Binder design against a YciI family protein from Pseudactinotalea

Target sequence: MTTFLVLIYGNEQAWDGMSDEEQAAIDAGHRDLVAAAGPGVLASGQLGPAERATTLRADATGRRTRTTGPFVESTEVIGGYYVIEARDLDEVVGWAERLHESAASHGGVEIRPLHEPT

Starting minibinder: SNGLTPEEVAEIEEQIEELFEIQDPLIFAIHTVLMILGKIYALIEEAENDPDASEEEKEELQEMAEFYEDMLDELNAQHKQTRQQIRALQAML

Predicted starting complex, target first:
């Protein structure tokens, strides 16, 4: 069994303007994922808007700075996550494909395995 | 802004912050209910594959699932409404 971080990306403007039908497809996809993965879903969450993020990094002079907004400048931002235990990556991919966001032109799903303790 | 005074902008920004504070518990509840449903769906599958499981037991599991599914639908509707309120206020800025 391996633990995976599933990151859900999207365009916030597209999310804000989505139809009722697209919202229902998103809601159904998350329910379908949970039905398929069952107790393998260890945690999940939906993130607030990217403008509320705080970023800490060094500037060109090496001084730590604190800025508002996400670390990566992109039209697509992290909106949600799952922490999922599964046999392998193919199993997680099969579950994540139930998410509407995995097929939307304005987003996607990134799956990262966690390092296993030795 | 659309002709708003600095005071009016500040009031709208405060209302948006208050809505985020309402939204946070809704999001937490949605994900808690999703995790509960995952466990119930696993129990339903187990009972469907168990020749010793009674029909009454299977019906009780289905009723539990329906209860939490209805709760999830209500939470998603409230979250959608909160998002729409935030969006409408942001559009004024």
């Amino acid at each position: 069994m391996t633990t995976f971080l599933v990151l859900i990306y999207g365009n916030e403007q597209a999310w804000d303007g989505m139809s009722d039908e697209e919202q229902a497809a998103i809601d159904a996809g998350h329910r379908d994922l949970v039905a398929a993965a069952g107790p393998g879903v260890l945690a999940s969450g939906q993130l607030g808007p990217a403008e509320r993020a705080t970023t800490l990094r060094a500037d060109a002079t090496g001084r730590r700075t604190r800025t508002t907004g996400p670390f990566v400048e992109s039209t697509e931002v992290i909106g949600g996550y799952y922490v999922i235990e599964a046999r392998d990556l193919d199993e997680v991919v099969g579950w994540a494909e139930r998410l509407h966001e995995s097929a939307a032109s304005h987003g996607g799903v990134e799956i990262r395995p966690l390092h296993e303790p030795t | 802004s659309n002709g708003l005074t600095p005071e009016e902008v500040a009031e709208i920004e405060e209302q948006i912050e208050e809505l985020f504070e309402i939204q946070d518990p809704l999001i937490f509840a949605i994900h808690t209910v999703l995790m509960i449903l995952g466990k119930i769906y696993a129990l339903i599958e187990e009972a469907e594959n168990d020749p010793d499981a009674s029909e009454e037991e299977k019906e009780e599991l289905q009723e539990m699932a329906e209860f939490y599914e209805d709760m999830l639908d209500e939470l998603n509707a409230q979250h959608k409404q909160t998002r729409q309120q935030i969006r409408a206020l942001q559009a004024m800025l």

All structures and effects on binding described here are computed predictions, and none has been measured.

Step 1. N76, in the binder's second helix, rests against the target's D27. How does N76H compare with the starting design?

Prediction: It scores far above the start and becomes the running best. H76 hydrogen-bonds to D27 and packs against both it and the target's Q23, while the binder shifts its pose. The ring probably suits this spot because it combines a broad packing surface with a hydrogen bond donor.

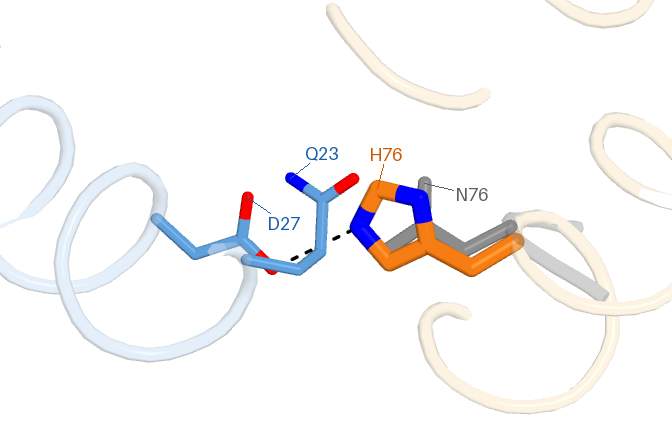
N76H beside the target's Q23 and D27, with the old side chain gray, the new one orange and target residues blue. The close-ups each come from a single predicted structure, whose polar contacts are dashed; a bond that most other predictions lack is treated as absent in the text.

Step 2. In the second helix, R83 forms a salt bridge with the target's D16, and R87 with D16 and E51. What does R83Y/R87T do?

Prediction: The pair is expected to hurt greatly and is dropped. The binder no longer settles into a reliable pose. Removing both positive charges from an acidic patch is a plausible cause, though neither mutation is tested alone.

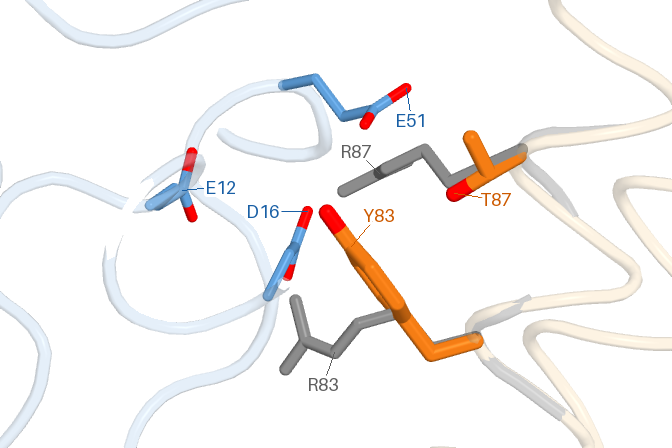
R83Y/R87T with the target's E12, D16 and E51.

Step 3. I27, in the first helix, packs against the target's Q46, and Q90, in the second, hydrogen-bonds to its E51. How does I27V/Q90G fare?

Prediction: It scores far below the running best. V27 still touches Q46, but G90 makes no lasting contact, and the salt bridge from binder E17 to target R52 disappears. Glycine cannot replace the hydrogen bond and tends to loosen helices, although the smaller valine may share the blame.

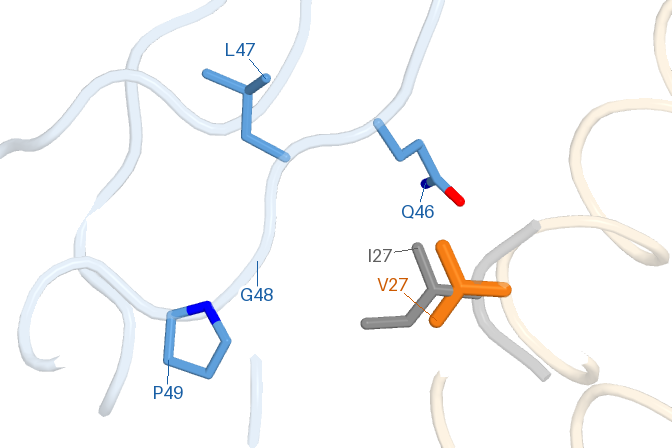
I27V near the target's Q46, L47, G48 and P49.

Step 4. F20, in the first helix, lies against the target's P49, E51 and R52, while H76 engages its Q23 and D27. What follows from F20R/H76Q?

Prediction: The variant is far inferior by the score and is set aside. The pose shifts, R20 finds no steady partner, and Q76 touches D27 without a hydrogen bond. Losing either ring, and the packing it supplies, could account for this.

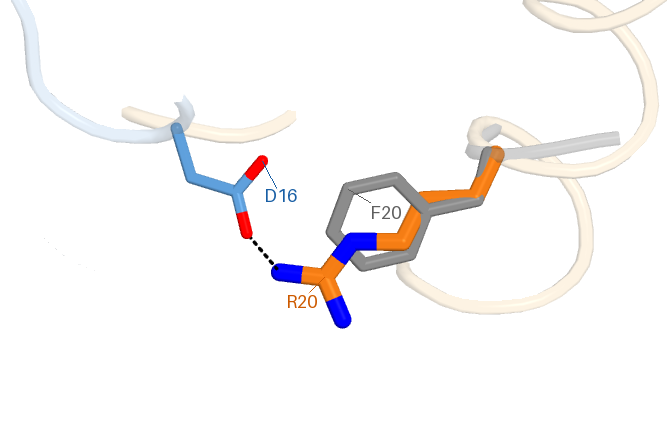
F20R with the target's D16.

Step 5. A65, in the second helix, has no steady contact with the target. Does A65K matter?

Prediction: It is expected to hurt a great deal, so A65 stays. No dependable pose emerges. Since the alanine had no contact to lose, the contacts do not explain the result.

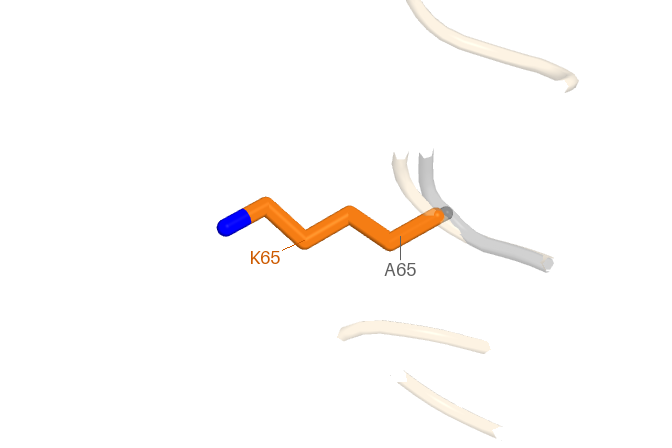
A65K, with no target residue near enough to draw.

Step 6. E14, in the first helix, also lacks a regular partner on the target. What is the effect of E14A?

Prediction: It scores about level with the running best and is not adopted. A14 stays out of contact too. Binder R83 gains a hydrogen bond to the backbone of target D16, with no evident benefit.

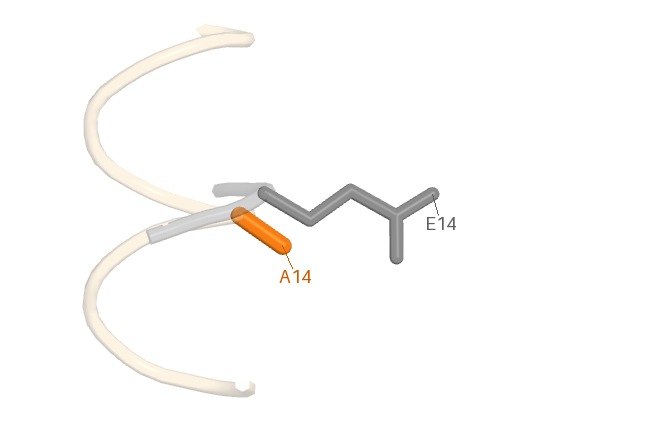
E14A, with no target residue in drawing range.

Step 7. L34, in the first helix, packs on the target's D27, and R83 both packs on its D16 and forms a salt bridge there. How does L34T/R83K compare?

Prediction: This pair is superior by the score and becomes the running best. T34 now rests on the target's H30, and K83 keeps the salt bridge. Binder Q23 gains contact with target P49, while binder E69 loses its salt bridge to target R31. A smaller, polar residue may sit better near D27 while lysine preserves the charge, but the credit cannot be divided.

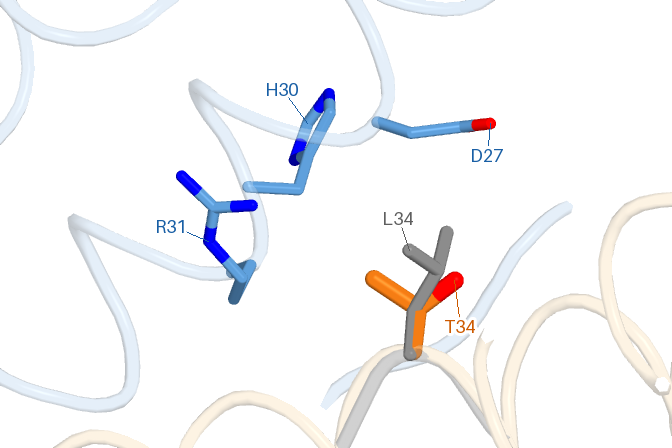
L34T among the target's D27, H30 and R31.

Step 8. In this new background, E14 still has no steady target contact. What does E14A do here?

Prediction: The score is again essentially unchanged, and E14 is retained. Alanine makes no contact either, suggesting that this position contributes little to the interface.

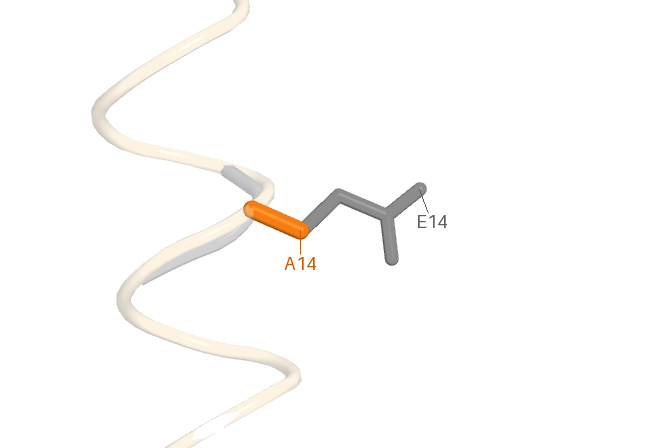
E14A, without any target residue close enough to show.

Step 9. H31, in the first helix, packs along the target's strand at S44, G45 and Q46, hydrogen-bonding to the side chain and backbone of S44. H76 holds the target's Q23 and D27. What about H31L/H76N?

Prediction: The variant falls far below the running best in score and has no reliable pose. Leucine's side chain cannot hydrogen-bond to the strand, and asparagine undoes the gain of step 1, so both probably contribute.

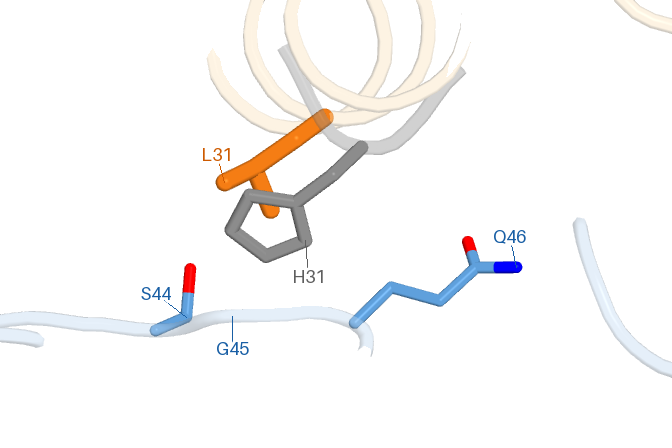
H31L beside the target's S44, G45 and Q46.

Step 10. R87 forms salt bridges with the target's D16 and E51. How does R87K fare?

Prediction: It is expected neither to help nor to hurt appreciably, and R87 stays. K87 packs on D16 and keeps that salt bridge but loses the one to E51, which therefore seems dispensable.

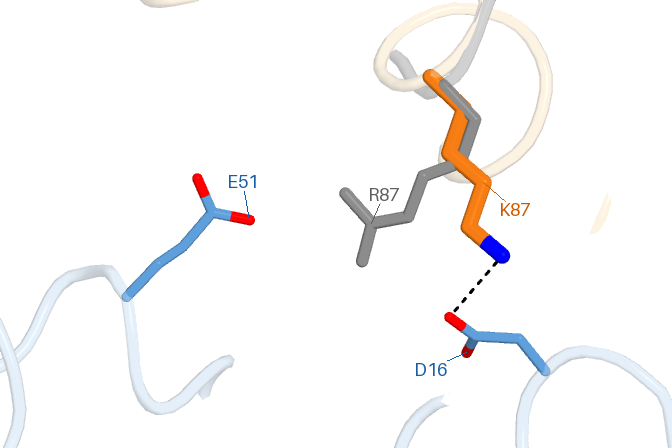
R87K with the target's D16 and E51.

Step 11. H31 is hydrogen-bonded to the target's strand at S44, and K83 pairs with its D16. What comes of H31L/K83N?

Prediction: By the score it is much inferior to the running best, and its pose is uncertain. The pair removes hydrogen bonding at one site and charge at another. Both variants with H31L fare badly, which casts suspicion on leucine without isolating it.

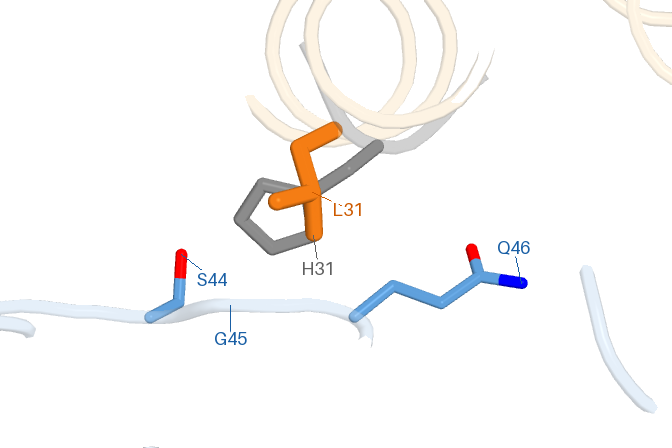
H31L at the target strand formed by S44, G45 and Q46.

Step 12. Y41, in the first helix, packs against the target's R31, while A65 has no steady contact. What does Y41D/A65K do?

Prediction: The pair is expected to help and is carried forward as the running best. D41 forms a salt bridge with R31, and binder E69 regains its own. K65 lies near R31, a pairing of like charges, and T34 leaves the target's H30. Since A65K alone hurt in an earlier background, the new acid may be what helps, perhaps also offsetting the lysine's charge. Y41D is not tested alone, however.

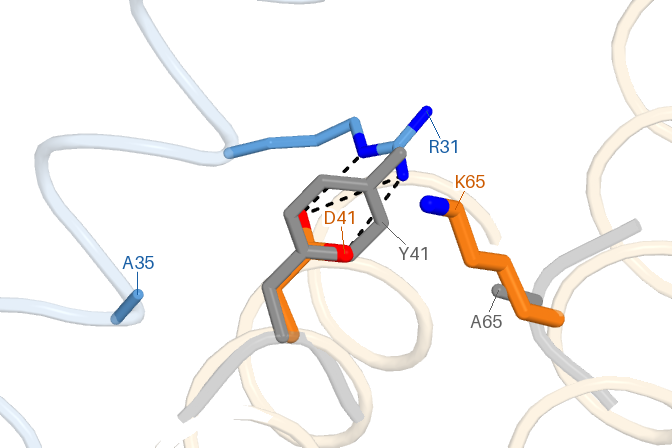
Y41D/A65K near the target's R31 and A35.

Step 13. I30, in the first helix, only grazes the target's Q46, and L72, in the second, packs on its D27. How does I30K/L72F compare?

Prediction: It scores far lower and is discarded. K30 has no lasting contact, and F72 still touches D27. H76 loses its hydrogen bond to D27, and H31 loses its hydrogen bond to the target's G45 backbone and its packing on Q46. The mutations may disturb these neighboring histidines, though their separate effects are unknown.

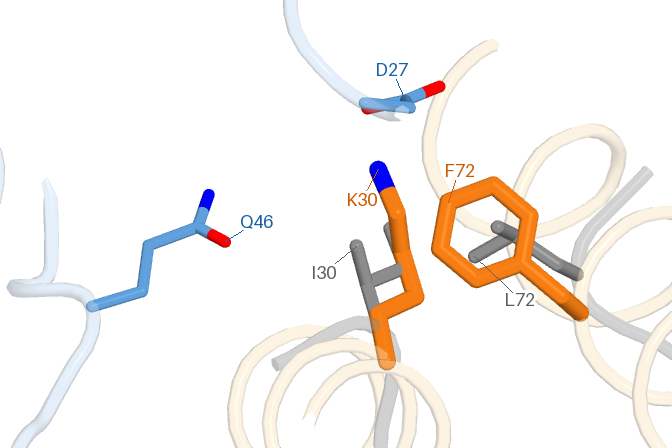
I30K/L72F with the target's D27 and Q46.

Step 14. E17, in the first helix, forms a salt bridge with the target's R52, as K83 does with its D16. What is the effect of E17L/K83Q?

Prediction: These mutations are expected to hurt badly and are not kept. L17 loses contact, Q83 offers D16 a neutral hydrogen bond, and F20 slips off the target's P49 and E51. Binder D24 takes up a salt bridge with R52, apparently too little to compensate.

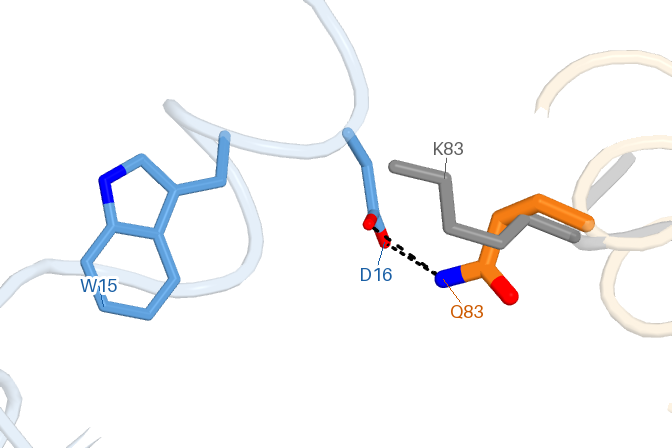
K83Q beside the target's W15 and D16.

Step 15. H31 packs on the target's S44, G45 and Q46 and hydrogen-bonds to S44 and the G45 backbone. How does H31Y fare?

Prediction: Tyrosine scores below histidine, which remains. Y31 hydrogen-bonds to the side chain and backbone of S44 and still packs on S44 and G45, but loses the G45 hydrogen bond and the Q46 contact. The longer ring seems to fit the strand less well.

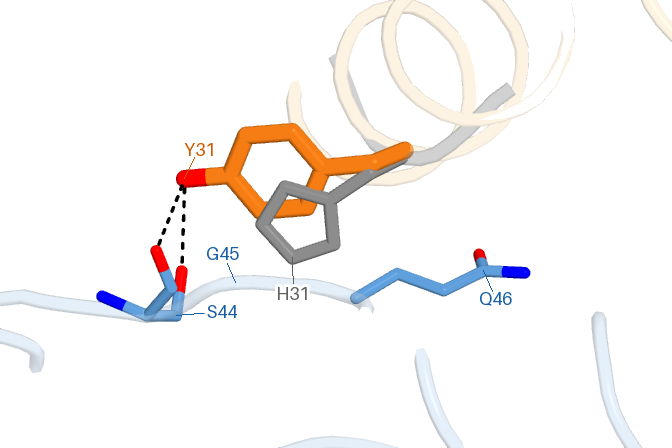
H31Y against the target's S44, G45 and Q46.

Step 16. F20 packs against the target's P49, E51 and R52. What does F20D do?

Prediction: It is far inferior to the running best by the score. D20 makes no steady contact, E17 loses its salt bridge to target R52, and H31 loses part of its hold on the strand. With arginine also finding no partner in step 4, this site appears to need nonpolar packing more than either charge.

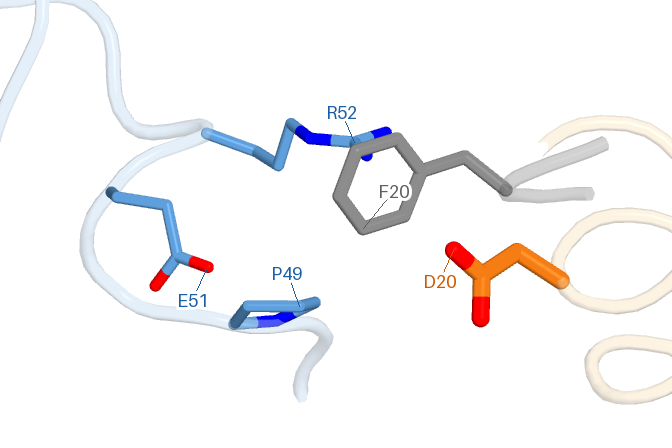
F20D with the target's P49, E51 and R52.

The best design overall comes from step 12 and carries L34T/Y41D/A65K/N76H/R83K. It scores far above the start, and its interface is predicted with confidence.

Final minibinder: SNGLTPEEVAEIEEQIEELFEIQDPLIFAIHTVTMILGKIDALIEEAENDPDASEEEKEELQEMKEFYEDMLDELHAQHKQTKQQIRALQAML

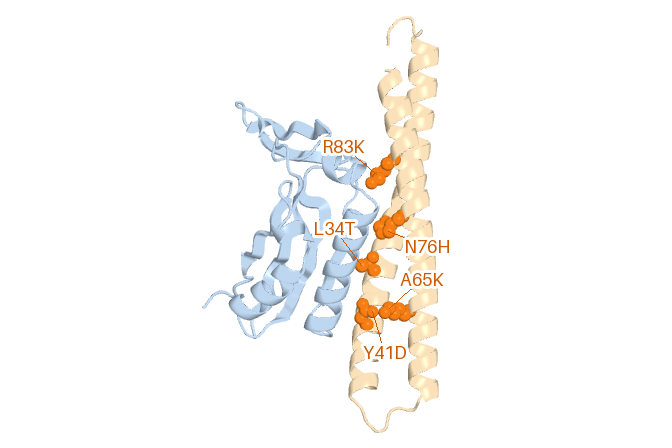
The final complex, with the target pale blue, the binder pale orange and the side chains that differ from the start as orange spheres.

The predictions favor three rings on the binder: phenylalanine at 20 against the target's P49, E51 and R52, histidine at 31 along its S44 to Q46 strand, and histidine at 76 against its Q23 and D27. Each is supported by a single mutation. Around them, the predictions favor complementary charges, with basic residues at 83 and 87 facing the target's D16 and acids at 17, 41 and 69 facing its R52 and R31. Lysine or arginine serves at 87. The best design also has threonine at 34, packing from I27 and L72, and a hydrogen bond from Q90 to target E51, although the evidence for these and for most of the charges is less direct.

The predictions argue against a charge at 20, against leucine or tyrosine at 31, and against combinations that neutralize 83. Lysine at 65 is tolerated in the design with D41, but has no demonstrated benefit of its own. Position 14 accepts glutamate or alanine about equally.